Reading an Antibody Interface Built on a Basic Strand

A single lysine gives this site its character. It lies near the end of an exposed strand, and in the starting antibody three light-chain aspartates form salt bridges with it. Around it the strand alternates between greasy and polar or charged residues, so a binder must satisfy both. The target is a T9SS type B sorting domain-containing protein from Empedobacter, and the sequence shown may be only one domain of it. All structures and binding outcomes here are computed by a model, not measured in a laboratory.

Target sequence: MSKFLTAYPNAVIEIYDRFEKNVKTITQADQFIWDGRIRGKSVPTDNYWYVIKLNDEQTKSGSILIKIR
Starting antibody, heavy-chain and light-chain variable domains: VH: EVQLVESGGGLVRPGRSLRLSCTVSGFTFSFFAMSWVRQAPGKGLEWISFIGSEAADYTKEYAASVKGRFTISRDDSKNIAYLQMNSLKTEDTAVYYCTRANLFLSGGRLGYLMDVWGQGTTVTVSS VL: DIQMTQSPSSLSASVGDRVTITCRTSQDISTSLAWYQQKPGKAPKLLIFDADDLETGVPSRFSGSGSGTVFTLTISSLQPEDFAAYYCQQYRRFPWTFGQGTRLEIK

Predicted complex (target, then binder):
């Protein structure tokens, strides 16, 4: 997934928890990579969802289970 | 409650076609990938096909045993996944399960987990 | 393709026993391994994912371990309802493959 997004340099990936709180925003500056940590702390293992804003008109959403080892 | 219900199984002769349906409820279907797994009588599990979510551009994968004969598809507006089975052979006789596949991130690695299974529908291919 | 080999193929044990089922893979799959339980006449049920994480609702007597090419499923105190077939499955790359299964019979 992340390698595909290199074709969309302005893409933004937003990660939301089960309370609809945005817990992370991931961009090309991050090389579309995220280690599952916020300020050094792992997010809880849980089901999240993501919104990929490829550009101003294209948005994709999906479910993701995240576990940090 | 999350449910997957397969339908469309039956008895068919070799060379014929059959379409299986998997009707889903209790979750946002477009967020998840789907898969089909079959089990021949008295045998183990065999994965046969996968279709990605909308976010994965509905990418498709097939096991070699069915590639070119089976087609996976989905209609997100109807909450149904499909398996079109053409040129059926006696070795296609099995219980067919649809599964929900959830994207999973661990250790910087992506994968999919078949976390919910339907009850299965039986396909018998016999002269 | 990644071949998956389970051992033993069948096992008979008593209630209260500790049982261990092994899954070996032909290639390194890191921790991309799941375990399934299938009771007679029923669909498979996900027990363990990522080699060692229990799915929600799975009793704590089940555990998994391993990384790379060797993985184990352990039931610490066997119960009558654990009579089933058990399958390992890799999801590291397509085609997804299952082990041949292990039939667990309760004495």
């Amino acid at each position: 997934m992340s390698k595909f997004l290199t074709a969309y340099p302005n893409a933004v990936i937003e990660i939301y928890d089960r309370f609809e709180k945005n817990v992370k925003t991931i961009t090309q500056a991050d090389q579309f990579i995220w280690d599952g940590r916020i300020r050094g702390k792992s997010v809880p293992t849980d089901n999240y969802w993501y919104v990929i804003k490829l550009n101003d008109e294209q948005t994709k959403s999906g479910s993701i289970l995240i576990k940090i080892r | 409650e999350v449910q997957l219900v397969e339908s469309g199984g039956g008895l068919v002769r070799p060379g014929r076609s059959l379409r299986l349906s998997c009707t889903v409820s209790g979750f946002t279907f477009s967020f998840f990938a789907m898969s089909w797994v079959r089990q021949a009588p008295g045998k183990g599990l065999e994965w046969i096909s996968f279709i990605g979510s909308e976010a994965a551009d509905y990418t498709k994968e097939y096991a070699a045993s069915v590639k070119g004969r089976f087609t996976i598809s989905r209609d997100d507006s109807k909450n149904i996944a499909y398996l079109q089975m053409n040129s059926l052979k006696t070795e296609d006789t099995a219980v067919y399960y649809c599964t929900r596949a959830n994207l999973f991130l661990s250790g910087g690695r992506l994968g999919y987990l078949m976390d919910v299974w339907g009850q299965g529908t039986t396909v018998t291919v016999s002269s | 393709d990644i071949q998956m080999t389970q051992s033993p193929s069948s096992l008979s044990a008593s209630v209260g026993d500790r049982v261990t089922i092994t899954c070996r893979t032909s290639q390194d799959i890191s921790t991309s391994l799941a375990w399934y339980q299938q009771k007679p006449g029923k669909a498979p049920k996900l027990l363990i994912f990522d080699a060692d994480d229990l799915e929600t609702g799975v009793p704590s007597r089940f555990s998994g371990s391993g990384s790379g090419t060797v993985f184990t499923l352990t039931i610490s105190s066997l119960q009558p309802e654990d009579f089933a077939a058990y399958y390992c499955q890799q999801y590291r790359r397509f085609p997804w493959t299952f082990g041949q299964g292990t039939r667990l019979e309760i004495k």

Numbering runs sequentially along each chain. The lysine is target Lys67, held by light-chain Asp50, Asp52 and Asp53 in CDR-L2; Asp50 and Asp52 also reach target Arg69. Heavy-chain CDR-H3 pairs backbone to backbone with target Leu65 and Lys67, while its Leu103 and Leu105 cover target Ile64. Heavy-chain CDR-H1 and CDR-H2 sit over target Tyr50 and the stretch from Lys60 to Ser63.

Trial 1. With heavy-chain glycine 107 to aspartate in place, binding is predicted to rise, and the substitution is carried forward. Gly107, late in CDR-H3, makes only marginal contact with target Lys67. Asp107 pairs with Lys67 through the backbone, and its side chain forms a salt bridge with target Arg69 and a hydrogen bond to that residue's backbone. The likely reason is charge: an acid now faces a basic residue.

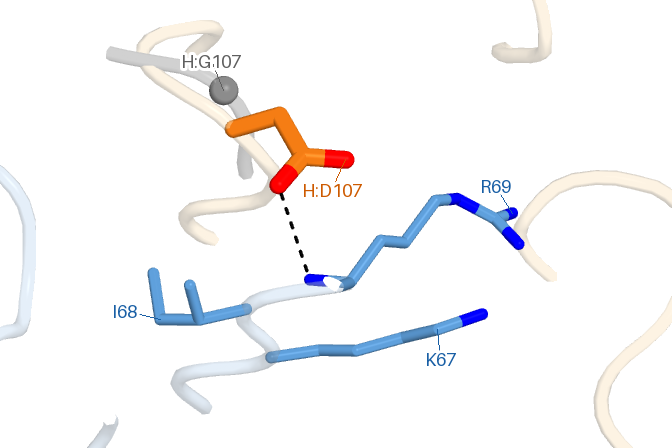
Heavy-chain glycine 107 to aspartate beside target Lys67, Ile68 and Arg69, with the old side chain in gray, the new one in orange and the target's residues in blue. Each close-up shows one of several predicted models, with close polar atoms joined by dashes; the text follows the consensus of the predictions, so the two can differ.

Trial 2. For heavy-chain phenylalanine 31 to tyrosine and serine 53 to asparagine, the model expects binding to rise, and both are kept. Tyr31, in CDR-H1, retains the backbone pairing with target Ser63 and adds packing on target Trp49. Asn53, in CDR-H2, gains a hydrogen bond to target Tyr50, which Ser53 hardly meets. Heavy-chain Asp57 loses its salt bridge with target Lys60, so the gain has a cost. The added polar groups probably help, but the two substitutions are not separated.

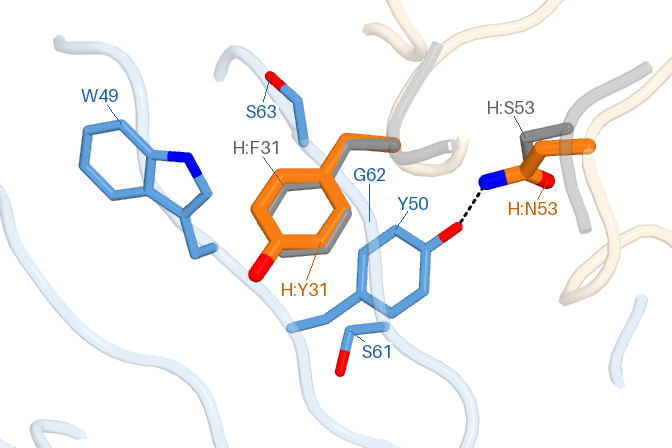
Heavy-chain phenylalanine 31 to tyrosine and serine 53 to asparagine, near target Trp49, Tyr50, Ser61, Gly62 and Ser63.

Trial 3. A change is made to the binder: heavy-chain leucine 105 to arginine with light-chain aspartate 50 to phenylalanine. The predicted outcome for binding is a large decline, and the best design so far stands. Leu105 packs on target Ile64 and Ile66; Asp50 forms salt bridges with target Lys67 and Arg69. Neither replacement settles into a reliable modelled position, so its new contacts cannot be read. A plausible reason is mismatch, with charge entering a greasy patch and an acid leaving a basic one.

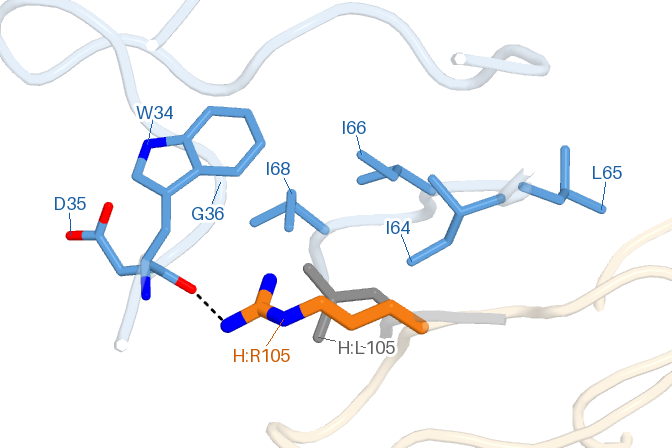
Heavy-chain leucine 105 to arginine, with target Trp34, Asp35, Gly36, Ile64, Leu65, Ile66 and Ile68.

Trial 4. With heavy-chain alanine 55 to isoleucine and phenylalanine 104 to valine in place, binding is predicted to fall, and neither is kept. Ala55, in CDR-H2, touches target Tyr50; Ile55 also reaches target Met1 and Ile52. Phe104, in CDR-H3, covers target Leu65 and Lys67, whereas the smaller Val104 keeps only Leu65. The hydrogen bond from Asn53 to Tyr50 also disappears. These losses may outweigh the extra greasy contact, though the trial cannot say which substitution is to blame.

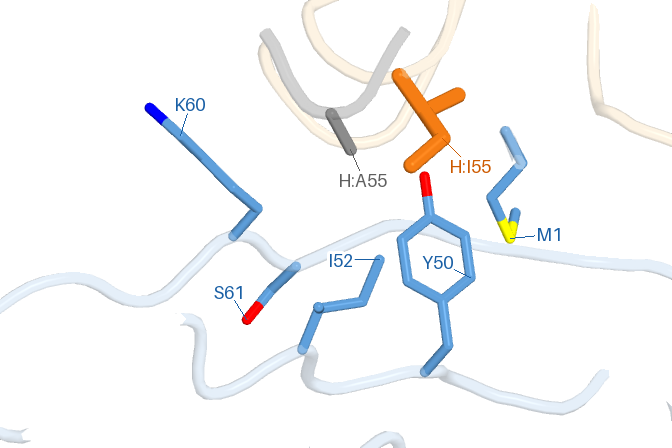
Heavy-chain alanine 55 to isoleucine, with target Met1, Tyr50, Ile52, Lys60 and Ser61.

Trial 5. For heavy-chain leucine 103 to tryptophan and aspartate 107 to lysine, the model expects binding to fall sharply, so the best design so far is unchanged. Leu103 packs on target Ile64 and pairs through its backbone with Leu65; Asp107 holds Arg69. Both new side chains lack a dependable modelled placement. Lysine at 107 probably hurts by setting positive charge near Arg69, but the share owed to tryptophan is unknown.

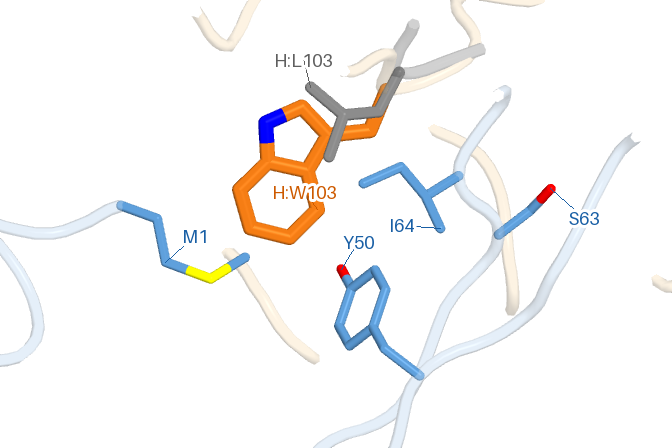
Heavy-chain leucine 103 to tryptophan, with target Met1, Tyr50, Ser63 and Ile64.

Trial 6. A change is made to the binder: heavy-chain leucine 103 to valine with light-chain aspartate 50 to glutamate. The predicted outcome for binding is a decline, and neither is adopted. Val103 keeps the contacts of Leu103. Glu50 still packs on target Lys67 and keeps its backbone hydrogen bond to Arg69, but loses both salt bridges, and heavy-chain Asp107 loses its own with Arg69. The weakened charge pairing may explain the result; keeping the right charge is evidently not enough to keep the contact.

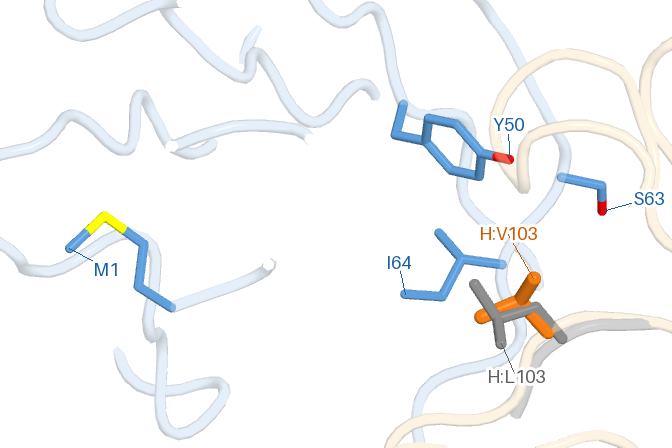
Heavy-chain leucine 103 to valine, with target Met1, Tyr50, Ser63 and Ile64.

Trial 7. With heavy-chain leucine 105 to phenylalanine and light-chain aspartate 50 to tryptophan in place, binding is predicted to fall, and the earlier residues stay. Phe105 keeps the contacts of Leu105 and adds target Trp34 and Ile68. Trp50 packs on Lys67 and Arg69 but gives up the salt bridges and the backbone hydrogen bond of Asp50. The lost negative charge is a likely cause, since Phe105 itself only gains contacts.

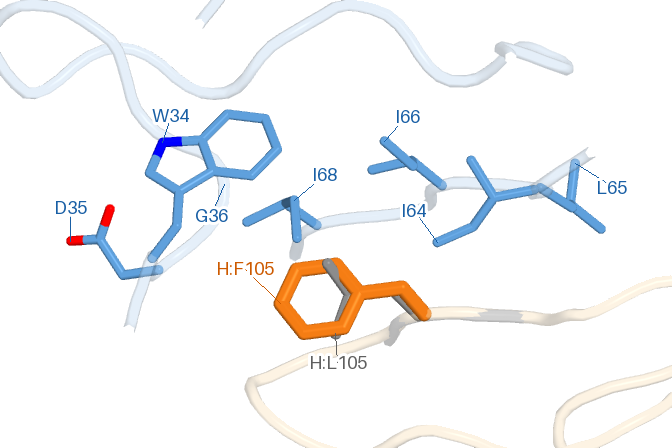
Heavy-chain leucine 105 to phenylalanine, with target Trp34, Asp35, Gly36, Ile64, Leu65, Ile66 and Ile68.

Trial 8. For heavy-chain leucine 103 to proline and light-chain aspartate 52 to threonine, the model expects binding to fall sharply, and both are dropped. Pro103 appears to keep the packing on target Ile64 and the pairing with Leu65. Thr52, being uncharged, loses the salt bridges of Asp52 with Lys67 and Arg69. Farther off, Tyr31 loses its backbone pairing with Ser63, and Asn53 its hydrogen bond to Tyr50. The contacts do not show how much of this proline causes.

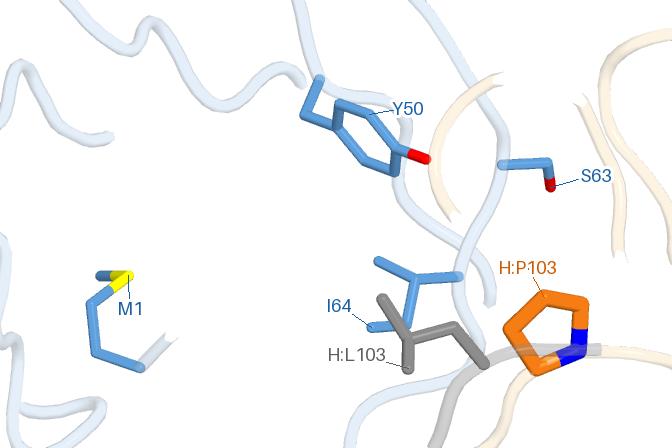
Heavy-chain leucine 103 to proline, with target Met1, Tyr50, Ser63 and Ile64.

Trial 9. A change is made to the binder: heavy-chain serine 30 to alanine with serine 106 to glutamate. The predicted outcome for binding is essentially no change, and the best design so far is retained. Position 30, in CDR-H1, has only slight contact with target Ser61 either way. Glu106 forms a salt bridge with target Arg69, but neighbouring Asp107 loses its own. One acid seems to replace the other rather than add to it.

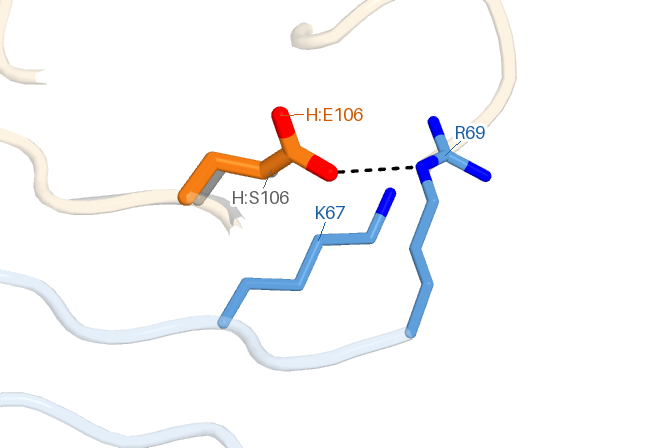
Heavy-chain serine 106 to glutamate, with target Lys67 and Arg69.

Trial 10. With heavy-chain tyrosine 31 to arginine and aspartate 107 to glycine in place, binding is predicted to fall sharply, and neither is carried forward. Arg31 keeps the backbone pairing with Ser63 and most of the packing, losing only target Ser61. Gly107 undoes the first trial's substitution and gives up every contact with Arg69. That loss of charge pairing probably contributes, while the cost of arginine at 31 remains unresolved.

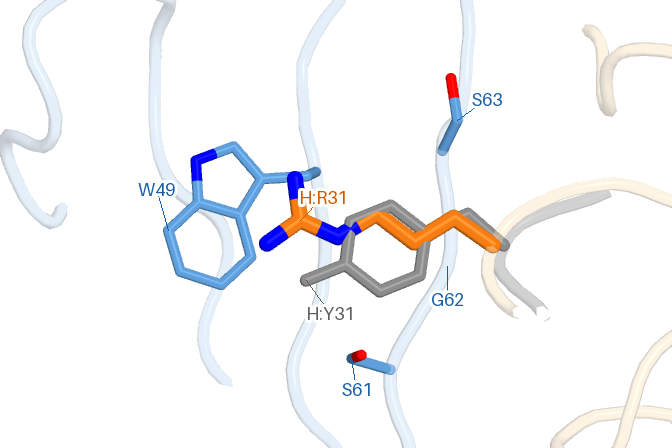
Heavy-chain tyrosine 31 to arginine, with target Trp49, Ser61, Gly62 and Ser63.

Trial 11. For heavy-chain asparagine 102 to glutamine, the model expects binding to fall, so asparagine stays. Asn102, in CDR-H3, hydrogen-bonds to target Asn47 and Ser63. Gln102 holds Ser63, including its backbone, and packs on Leu65, but it loses Asn47, and Tyr31 no longer packs on Trp49. This substitution stands alone, so the predicted decline belongs to it. The longer side chain perhaps fits this polar spot less well.

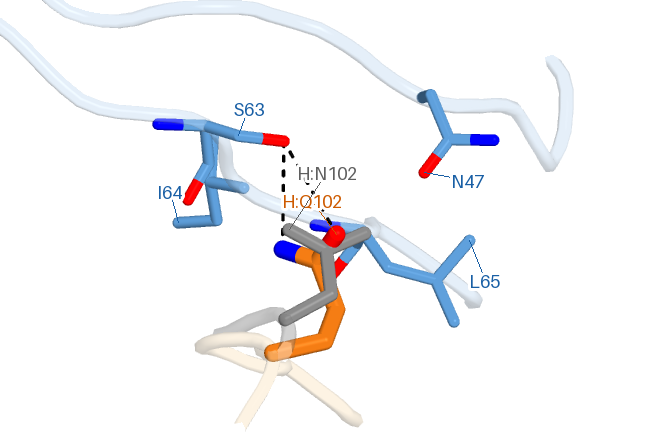
Heavy-chain asparagine 102 to glutamine, with target Asn47, Ser63, Ile64 and Leu65.

Trial 12. A change is made to the binder: heavy-chain glutamate 54 to aspartate with light-chain aspartate 53 to glutamate. The predicted outcome for binding is an improvement, and both join the best design so far. Glu54, in CDR-H2, merely packs on target Lys60; Asp54 packs there and forms a salt bridge. Glu53 keeps the packing and salt bridge that Asp53 has with Lys67. The new charge pair at Lys60 is the likelier source of the gain, though the trial does not isolate it.

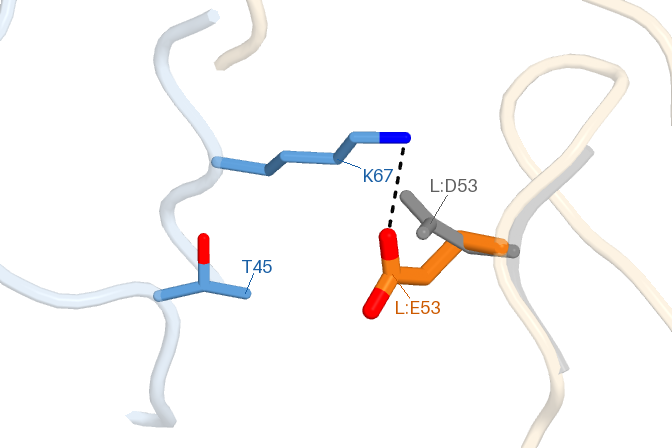
Light-chain aspartate 53 to glutamate, with target Thr45 and Lys67.

Trial 13. With heavy-chain asparagine 102 to tyrosine in place, binding is predicted to fall sharply, and asparagine is kept. Its hydrogen bonds to target Asn47 and Ser63 are at stake, and the model finds no trustworthy position for Tyr102. The contacts therefore cannot explain the drop directly, but a bulky aromatic ring may simply be too large here.

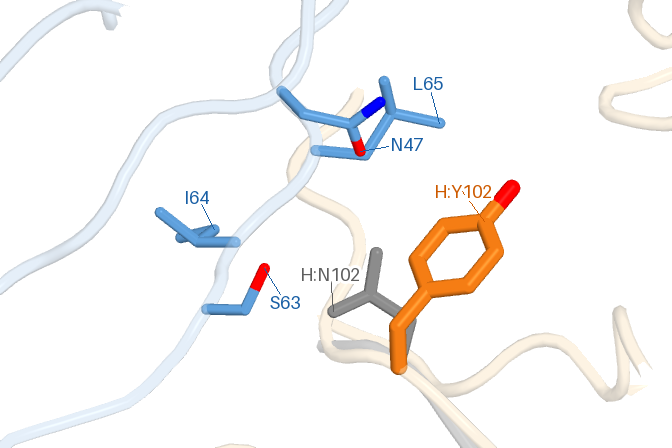
Heavy-chain asparagine 102 to tyrosine, with target Asn47, Ser63, Ile64 and Leu65.

Trial 14. For heavy-chain tyrosine 31 to lysine and asparagine 102 to methionine, the model expects binding to fall sharply, and both are rejected. Lys31 keeps the backbone pairing with Ser63 but loses packing on target Trp49 and Ser61. Met102 packs on Leu65 and, having no polar group to match that of asparagine, loses the hydrogen bonds to Asn47 and Ser63. Contacts to Tyr50 and Lys60 from CDR-H2 also lapse. The combined loss fits the result without dividing the blame.

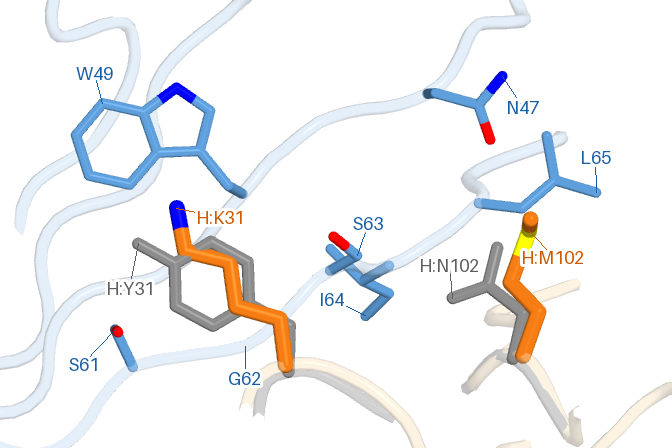
Heavy-chain tyrosine 31 to lysine and asparagine 102 to methionine, with target Asn47, Trp49, Ser61, Gly62, Ser63, Ile64 and Leu65.

Trial 15. A change is made to the binder: heavy-chain alanine 56 to aspartate with serine 106 to threonine. The predicted outcome for binding is an improvement, and both are carried forward. Ala56, in CDR-H2, has no lasting contact with the target; Asp56 hydrogen-bonds to the backbone of target Met1. Thr106 hydrogen-bonds to the backbone of Lys67, which Ser106 only grazes. Leu103 also gains packing on Met1. New polar contacts plausibly account for the gain, shared in unknown proportion.

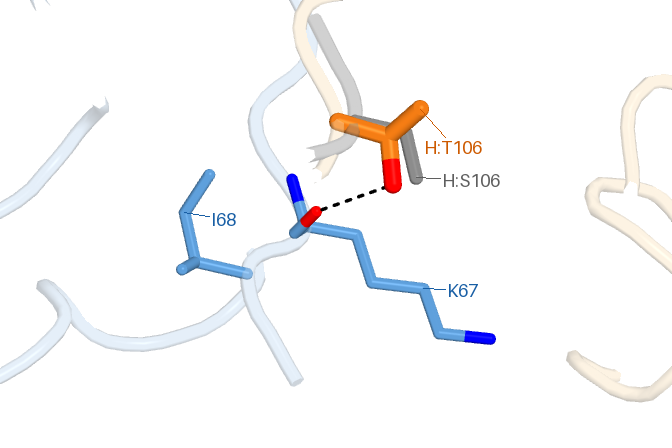
Heavy-chain serine 106 to threonine, with target Lys67 and Ile68.

Trial 16. With heavy-chain aspartate 54 to asparagine and light-chain aspartate 52 to alanine in place, binding is predicted to fall, and both aspartates remain. Asn54 keeps the packing and the backbone hydrogen bond to target Lys60 but not the salt bridge. Ala52 has no stable contact, so the salt bridges with Lys67 and Arg69 go too. Removing two negative charges from a basic surface is the probable reason.

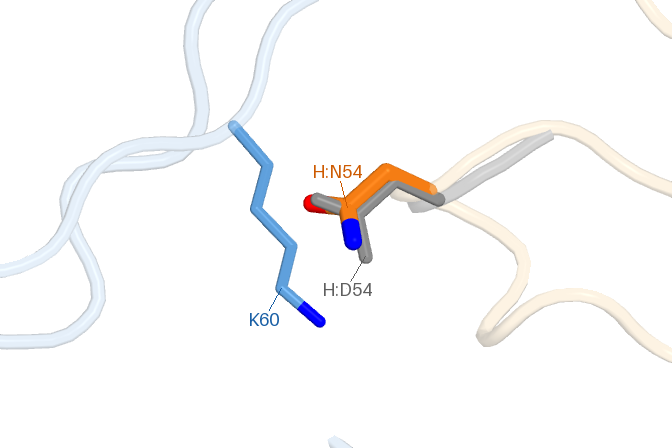
Heavy-chain aspartate 54 to asparagine, with target Lys60.

Trial 17. For heavy-chain asparagine 102 to glutamine and phenylalanine 104 to leucine, the model expects binding to hold about level, and the best design so far is not replaced. Gln102 again trades target Asn47 for more contact with Ser63 and Leu65. Leu104 keeps Leu65 but loses Lys67, and Thr106 loses its hydrogen bond to the Lys67 backbone. Glutamine alone was predicted to be worse in an earlier background; why the pair holds level here is not clear from the contacts.

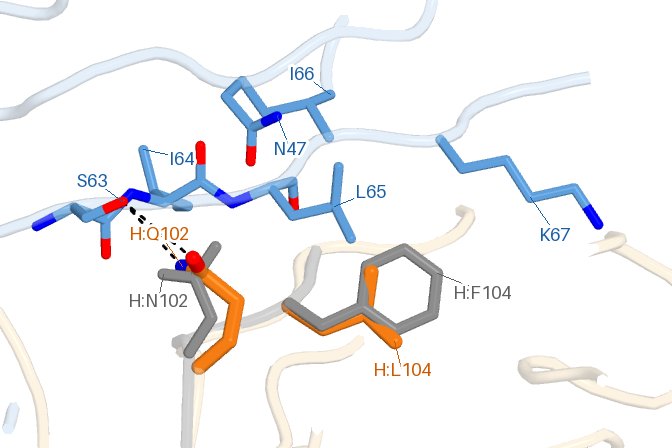
Heavy-chain asparagine 102 to glutamine and phenylalanine 104 to leucine, with target Asn47, Ser63, Ile64, Leu65, Ile66 and Lys67.

The overall best is the design reached in trial 15, predicted to bind far better than the starting antibody. It carries heavy-chain Tyr31, Asn53, Asp54, Asp56, Thr106 and Asp107, and light-chain Glu53.

Final antibody, heavy-chain and light-chain variable domains: VH: EVQLVESGGGLVRPGRSLRLSCTVSGFTFSYFAMSWVRQAPGKGLEWISFIGNDADDYTKEYAASVKGRFTISRDDSKNIAYLQMNSLKTEDTAVYYCTRANLFLTDGRLGYLMDVWGQGTTVTVSS VL: DIQMTQSPSSLSASVGDRVTITCRTSQDISTSLAWYQQKPGKAPKLLIFDADELETGVPSRFSGSGSGTVFTLTISSLQPEDFAAYYCQQYRRFPWTFGQGTRLEIK

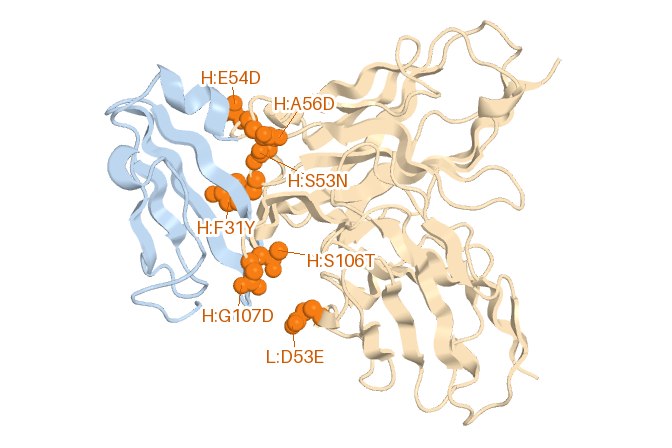
The whole final complex, with the target in pale blue, the binder in pale orange, and the side chains that differ from the start as orange spheres.

What this target wants, as far as the predictions show, is acid around its basic residues and a compact greasy center. Heavy-chain Asp107 has the clearest support, having improved the prediction alone; lysine and glycine there both accompany large declines. Light-chain Asp50 and Asp52 are favored at Lys67 and Arg69, since every replacement tried coincides with a decline, though always beside a second substitution. Light-chain position 53 accepts glutamate, and heavy-chain Asp54 suits Lys60.

In the center, the predictions favor leucine at heavy-chain 103 and 105. Other side chains there come with declines even when their contacts look intact, but again never in isolation. Heavy-chain 102 favors asparagine: glutamine and tyrosine each lower the prediction alone, although glutamine holds level beside leucine 104. Tyrosine is preferred at heavy-chain 31, where arginine and lysine appear only in poor combinations. Small polar or acidic groups at heavy-chain 53, 56 and 106 are worth keeping for their hydrogen bonds. The things to avoid are positive charge facing Arg69, loss of acids near Lys60 and Lys67, and bulk at position 102.